The target is ubiquitin-conjugating enzyme E2 S.

Target sequence: MNSMSNVENLSPQIIRRVSKELQDLTKTPPEGIHVCINEEDITDVQAIIDGPAGTPYSNGYFKVKLLLSKNFPSVPPKAFFLTKIFHPNVDTKNGEICVNTLKKDWNPDLGIKHILLTIKCLLIVPNPESALNEEAGKLLLEHYDDYSRRATMMTEIHAQASKCSKLGYKSSESRQSNIENQHSGNTSQGHAGSTSSSSVSGSDSRQSRIIQHQKESCRCY

Starting minibinder sequence: MSYNALVKFEDGEEQTVVLSEETLEYFREQFPDVPIEVADDDDLSSSKFRAEGDDVSLRGFRRR

Folding the sequences together gives this model.
Amino acid sequence: MNSMSNVENLSPQIIRRVSKELQDLTKTPPEGIHVCINEEDITDVQAIIDGPAGTPYSNGYFKVKLLLSKNFPSVPPKAFFLTKIFHPNVDTKNGEICVNTLKKDWNPDLGIKHILLTIKCLLIVPNPESALNEEAGKLLLEHYDDYSRRATMMTEIHAQASKCSKLGYKSSESRQSNIENQHSGNTSQGHAGSTSSSSVSGSDSRQSRIIQHQKESCRCY
Amino acid sequence: MSYNALVKFEDGEEQTVVLSEETLEYFREQFPDVPIEVADDDDLSSSKFRAEGDDVSLRGFRRR
């Protein structure tokens, strides 16, 4: 029984806002973020976040759920990873995500997109000082290679595309195709053509530039 | 190089997952007393082992 999903406590105005935000996210999705529409309950807000390139979560697909309370948007939703993950800011028992920006800098004008981008940024730049998983936070600070290898192992075990489909990720065959090609940031230069040889020659330095660019765009989250 | 691993989840479900060589090496380091067995079905390009996590145990087991 999922008591976190209580649609009957949300006002019609909130339901309309959520529906509009989800439609906008479907039409113009942020890179690596794919909302999952539950047509039977529009307030069941779920999304899949691609593991960012250059992180231990790379090549993983992570299902997240937002729990909206009756006080939304005055109060930020709670957020949970439904996919198991080894991460300092994620509770090992229930997947709850601790995000300081959702606590301190919440503004009712912010929306679901901002929340999902904040969660994506936690995958890029974990916050060890706000650790819900103390072991992951300690490894991140003191033994990064062990942190990275354990997070990678957990991603390979729990976050493969087939596991994500089992968690209700069934919106599109194109997502399966993207999963196999790893298109969401590692090789997103396939628009104009097939210049694969040039991408091969720069792949090592390109990974470093990709992760640094991602970290810089996460400064506001 | 990738390996097929049989993983037993907490709910008792078993699934084959593909593990990278880096993850296999990490598993060997964390569980040195647990042997990792390669399947003897004559496919040298594939390796199989059993792993169990904490909510999901990650352990190798001997295929005999």

All structures and binding effects here are computed estimates that would need confirming by experiment.

Predicted affinity for the D55G/V56F variant goes up sharply from the starting design. Binder Val56, on strand 4, has no lasting contact with the target, whereas Phe56 rests against Met153, Ile157 and His158 on a target helix. The neighbouring loop position 55 stays peripheral. The binder also shifts, bringing its Phe27 against target Met153 and its Asp54 against target Met154, with a backbone hydrogen bond from Asp54 to target His158. An aromatic ring covering a largely hydrophobic patch is a plausible explanation, although the mutations are not tested separately here. This variant becomes the baseline.

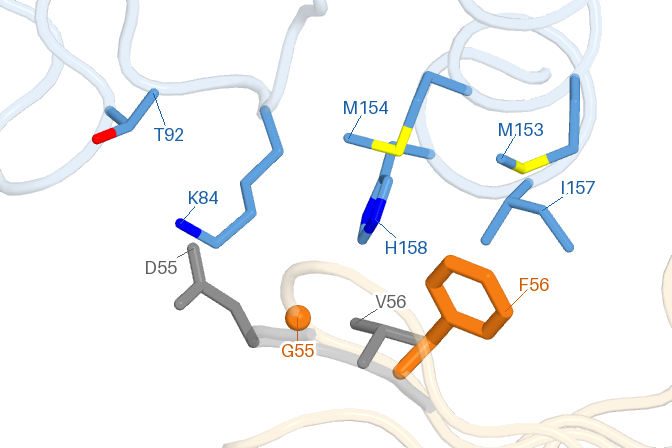
D55G/V56F near target Met153, Ile157 and His158, with old side chains in gray, new ones in orange and target residues in blue. These views use one predicted model apiece and draw its polar contacts as dashes; only those that persist from model to model count as bonds in the text.

Relative to this baseline, V17E greatly lowers predicted affinity. Binder Val17, on strand 2, lies lightly against target Glu156, Ile157 and Gln160; with glutamate there, the binder cannot be placed reliably. A negative charge may be poorly suited to a spot between an acidic and a hydrophobic side chain. Val17 stays.

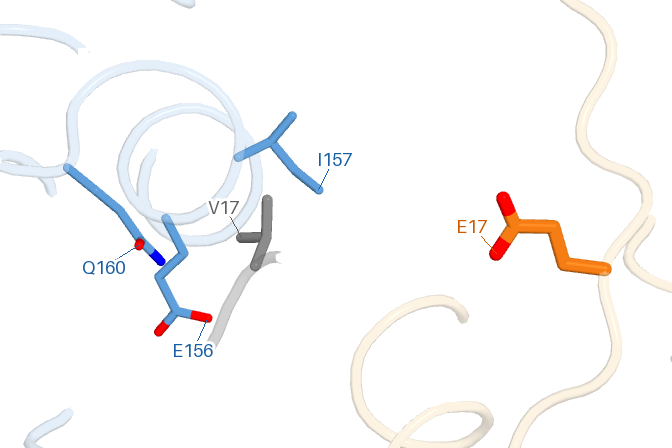
V17E overlaid on the baseline pose, beside target Glu156, Ile157 and Gln160.

In the F61V variant, modelled recognition of the target is better. Neither phenylalanine nor valine at this strand 4 position makes a stable contact with the target, and binder Leu19 loses its packing against target Glu156. The contacts do not explain the gain. F61V is carried forward.

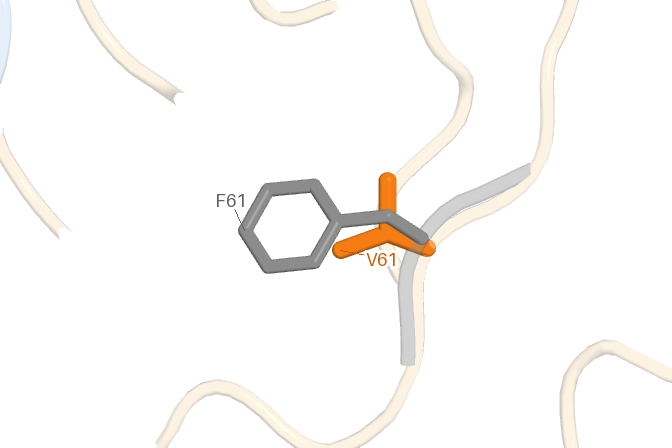
F61V with the earlier binder overlaid on the new pose and no target residue close enough to draw.

Computed against the baseline, L19F is strongly negative for binding. Binder Leu19, on strand 2, only grazes target Glu156 and Ile157, yet the Phe19 variant has no dependable bound structure. The ring may be too bulky for the space, disturbing either the binder's own packing or its approach to the target. Leu19 is retained.

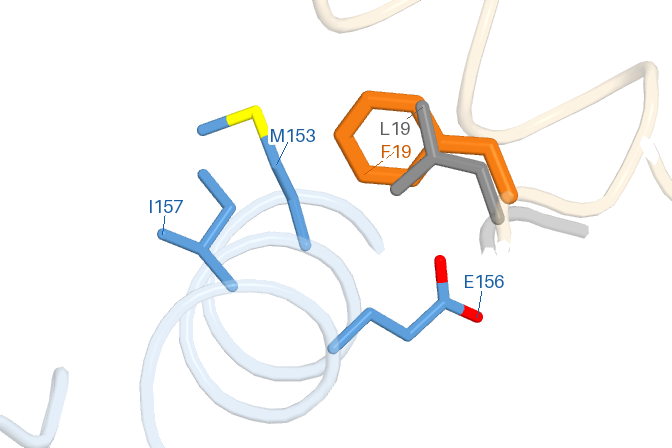
L19F with target Met153, Glu156 and Ile157.

For F9L/E10S, the predicted result is a loss of binding relative to the baseline. Binder Phe9, on strand 1, presses against target Ile157, His158 and Lys163, which Leu9 only skims. In the adjoining loop, Ser10 loses the faint contact Glu10 has with target Lys84. Binder Val7 and Phe56 also lose their packing with target Ile157 and His158, respectively. Poorer coverage by the smaller leucine is a likely cause, but serine may contribute. Neither mutation is kept.

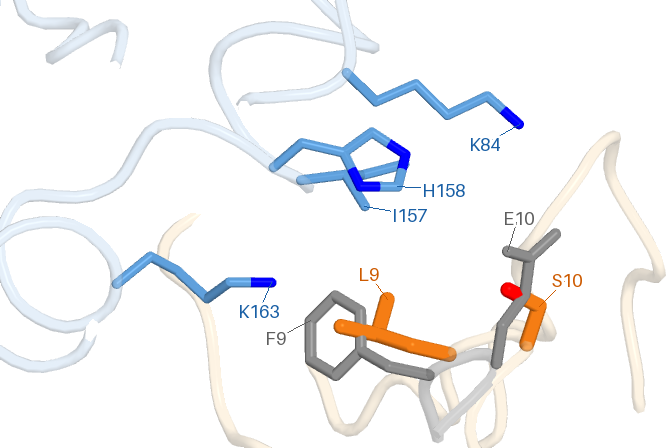
F9L/E10S with target Lys84, Ile157, His158 and Lys163.

Predicted affinity for the F9H/L19I/F27L variant goes up. Binder His9 keeps only the packing with target Ile157, and Ile19 remains marginal. On binder helix 1, Leu27 holds target Met153 but gives up Ile157, as does binder Val7. Meanwhile, salt bridges form from binder Glu10 to target Lys84, and from binder Asp11 and Glu13 to target Lys163. The new side chains may let the surfaces settle together better, but no single mutation can take the credit. All three enter the baseline.

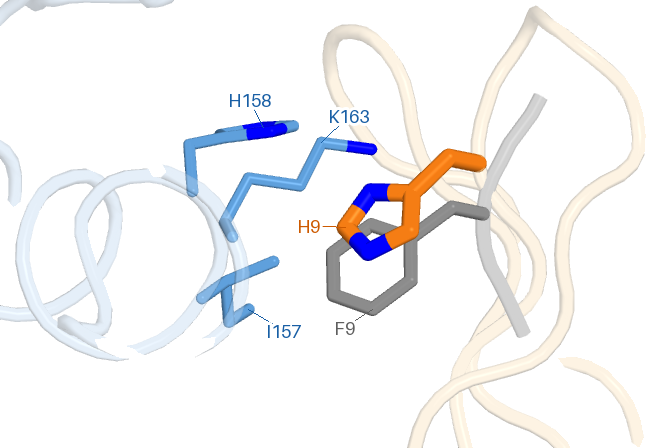
F9H with target Ile157, His158 and Lys163.

Against the updated baseline, I19M/E22D/F56R sharply lowers computed affinity. Binder Ile19 and Glu22 make only glancing contacts, while Phe56 covers target Met153, Ile157 and His158. The variant yields no trustworthy placement, so its contacts are unknown. Putting a charged arginine on that hydrophobic patch is an obvious suspect, though position 19 is also sensitive. The baseline stands.

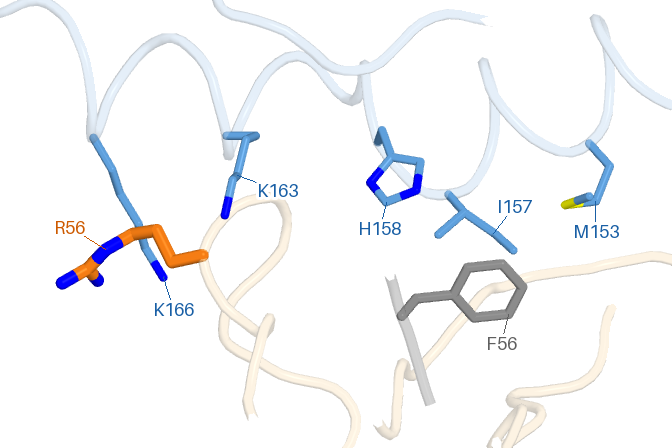
F56R overlaid on the baseline pose, near target Met153, Ile157 and His158.

In the E25N/Y26D variant, predicted recognition is poorer. On binder helix 1, Tyr26 lies across target Arg149, Arg150 and Met153, which the short Asp26 hardly reaches. Asn25 loses a faint contact with target Arg149. Also gone are the salt bridge from binder Glu29 to that arginine and the packing of binder Phe56 against target Met153. A negative charge near arginines seems a poor substitute for a broad ring, though E25N may share the blame. Both mutations are dropped.

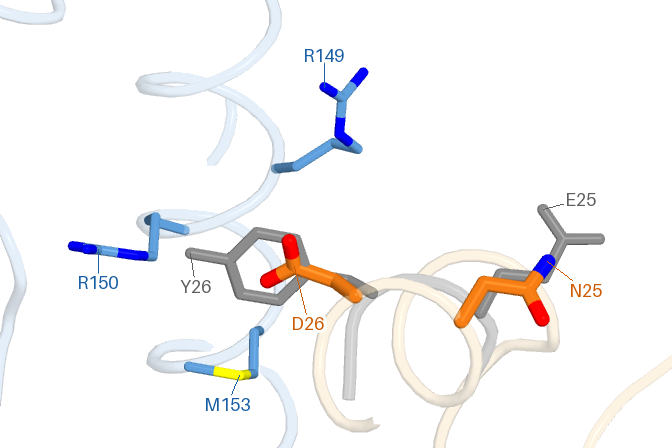
E25N/Y26D with target Arg149, Arg150 and Met153.

The computed comparison of H9F/Y26F with the baseline is essentially flat. Binder Phe26 covers the same target residues as tyrosine, suggesting that the ring matters more than the hydroxyl. Binder Phe9 regains packing with target His158 and Lys163, while the salt bridges to target Lys84 and Lys163 disappear. These changes may offset each other. His9 and Tyr26 stay.

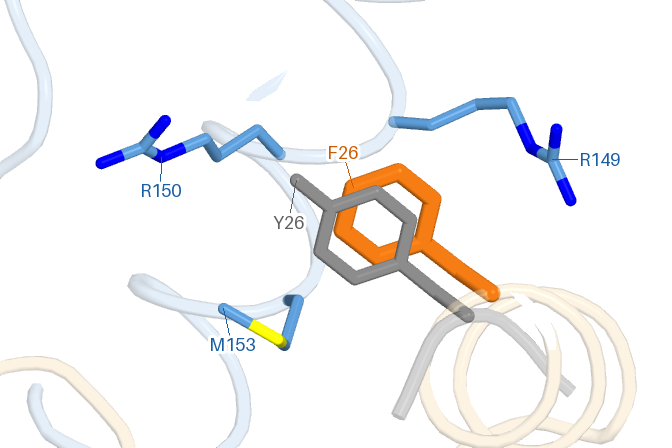
Y26F with target Arg149, Arg150 and Met153.

For E22L, predicted binding is on a par with the baseline. Glutamate and leucine at this helix 1 position both merely brush target Arg149. Opposite charges this loosely associated probably contribute little, so removing one costs little. The mutation is not adopted.

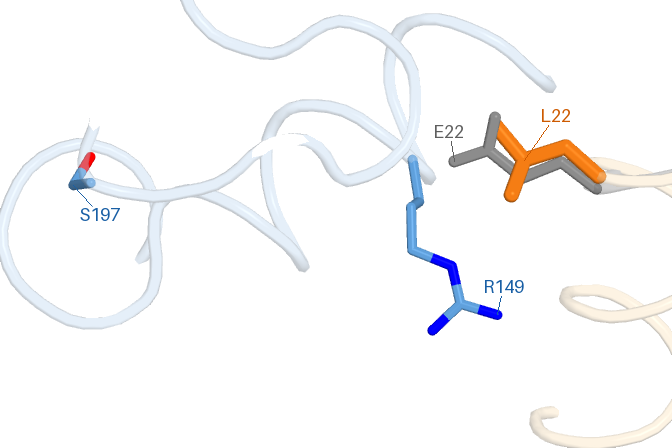
E22L with target Arg149 and Ser197.

Predicted affinity for the H9Y variant stays about the same. Binder Tyr9 extends the packing from target Ile157 to His158 and Lys163, and forms a hydrogen bond to the Ile157 backbone. Binder Val7 returns to target Ile157, but binder Glu10 loses its salt bridge with target Lys84. Richer contacts at one position need not improve the whole interface. His9 remains.

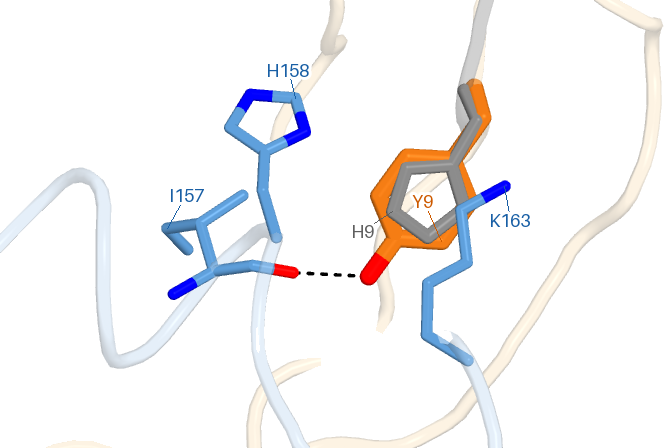
H9Y with target Ile157, His158 and Lys163.

Compared with the baseline, E10R/Y26Q greatly lowers expected affinity. Binder Arg10 replaces the salt bridge to target Lys84 with a close approach of like charges, even though it packs against that lysine and hydrogen-bonds to the backbone of target Thr92. Binder Gln26 keeps target Arg149 and Met153 but loses Arg150. The binder shifts, gaining some hydrophobic contacts while losing the salt bridges to target Lys163 and the contact of its His9 with target Ile157. Repulsion and the missing ring could both matter. Neither mutation is retained.

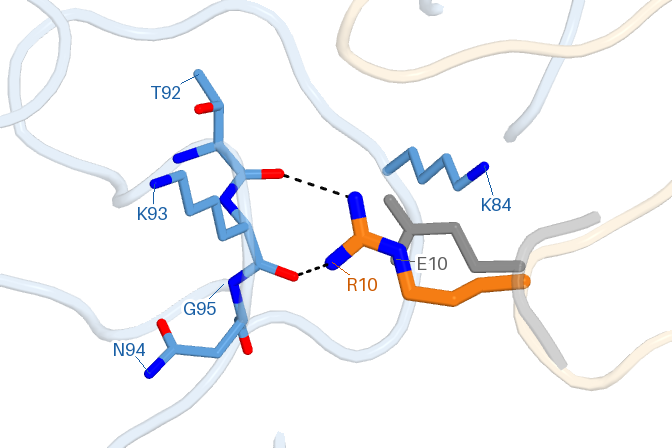
E10R near target Lys84 and Thr92, with the earlier binder overlaid on the new pose.

In the F56M variant, modelled recognition is poorer. Binder Met56 still meets target Ile157 and His158 but no longer covers Met153. A salt bridge appears between binder Asp54 and target Arg150, while that between binder Asp11 and target Lys163 is lost. This single mutation suggests that hydrophobicity alone is insufficient: a flat ring seems to span the patch better than a flexible chain. Phe56 stays.

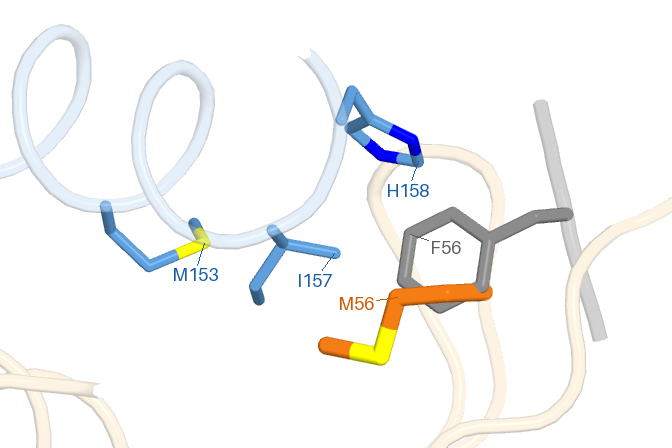
F56M with target Met153, Ile157 and His158.

Computed against the baseline, Q15L is roughly neutral for binding. On binder strand 2, Gln15 hydrogen-bonds to target Ser162, whereas Leu15 leans on target Lys163. Binder His9 also picks up target His158. The hydrogen bond appears replaceable by packing, with no net advantage, and Gln15 is kept.

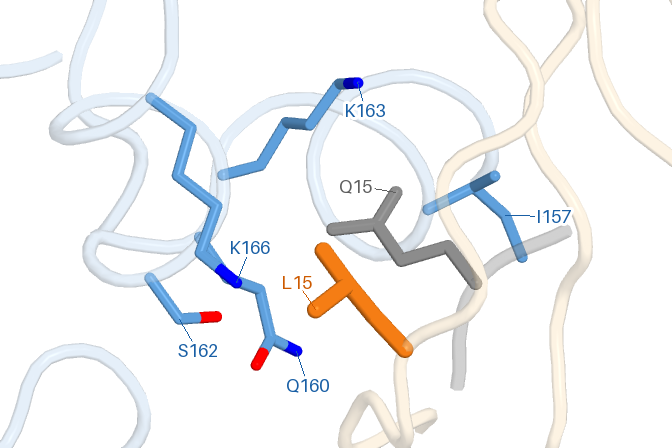
Q15L with target Gln160, Ser162 and Lys163.

For V18I, the predicted result is parity with the baseline. Both residues on binder strand 2 make a backbone hydrogen bond to target Gln160, an interaction that should depend little on an added methyl group. Binder Asp11 loses its salt bridge to target Lys163 without evident cost. Val18 remains.

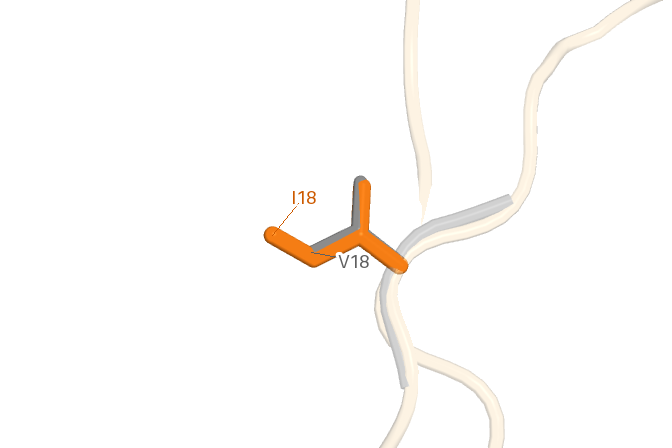
V18I, with no target residue near enough to be drawn.

Predicted affinity for the Q15R variant is about unchanged. Binder Arg15 trades the hydrogen bond with target Ser162 for packing against target Lys163. Binder His9 switches from packing against target Ile157 to hydrogen-bonding with its backbone, and binder Glu10 and Asp11 lose their salt bridges, which suggests those bridges are dispensable. The baseline is unaltered.

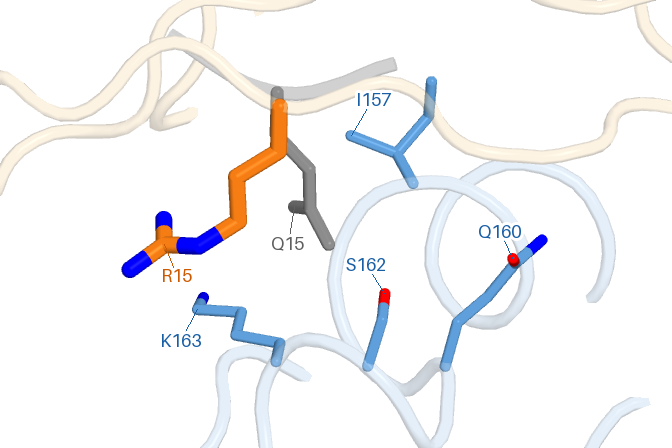
Q15R with target Ile157, Ser162 and Lys163.

Relative to the baseline, V18L/I19R lowers predicted affinity by a large margin. Binder Val18 binds target Gln160 through the backbone, and Ile19 sits at the edge of target Glu156 and Ile157; the variant has no reliable bound arrangement. Given L19F, a long, charged side chain at position 19 is the likelier problem, although V18L is not tested alone. Both mutations are discarded.

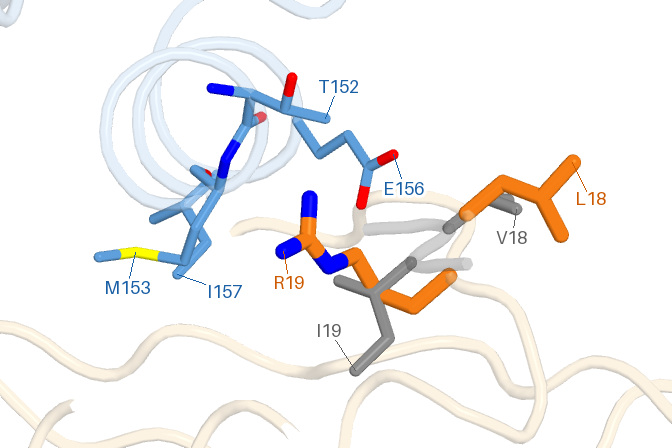
V18L/I19R overlaid on the baseline pose, beside target Thr152, Met153, Glu156 and Ile157.

The best design overall carries F9H/L19I/F27L/D55G/V56F/F61V and is predicted to bind far better than the start.

Final sequence: MSYNALVKHEDGEEQTVVISEETLEYLREQFPDVPIEVADDDDLSSSKFRAEGDGFSLRGVRRR

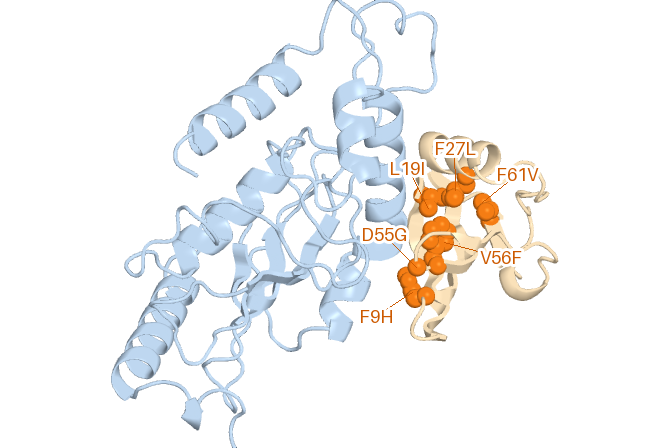
The whole final complex, with the target in pale blue, the binder in pale orange and side chains that differ from the start as orange spheres.

The predictions favor a binder that covers the target's helical face from Arg149 to His158, especially Met153 and Ile157. Among the residues tried, phenylalanine serves best at binder position 56. Binder position 26 suits tyrosine or phenylalanine, lying across target Arg149, Arg150 and Met153, and position 9 suits histidine, phenylalanine or tyrosine against target Ile157. Binder Thr23 and Leu27 add packing around target Met153.

Polar contacts surround this centre. Binder Ser20 and Thr23 hydrogen-bond to target Glu156, while binder Val18 and Asp54 make backbone hydrogen bonds to target Gln160 and His158. Acidic binder residues 10, 11, 13 and 29 complement target Lys84, Lys163, Lys166 and Arg149, though several of these salt bridges come and go with little predicted effect. Binder positions 15 and 22 tolerate quite different side chains.

The predictions also favor keeping valine at binder position 17 and leucine or isoleucine at 19, despite their modest contacts. They argue against an acid at 17, a bulky ring at 19 and methionine at 56. With less certainty, because the mutations come in combinations, they disfavor arginine at 10, 19 or 56 and the loss of the ring at 9 or 26.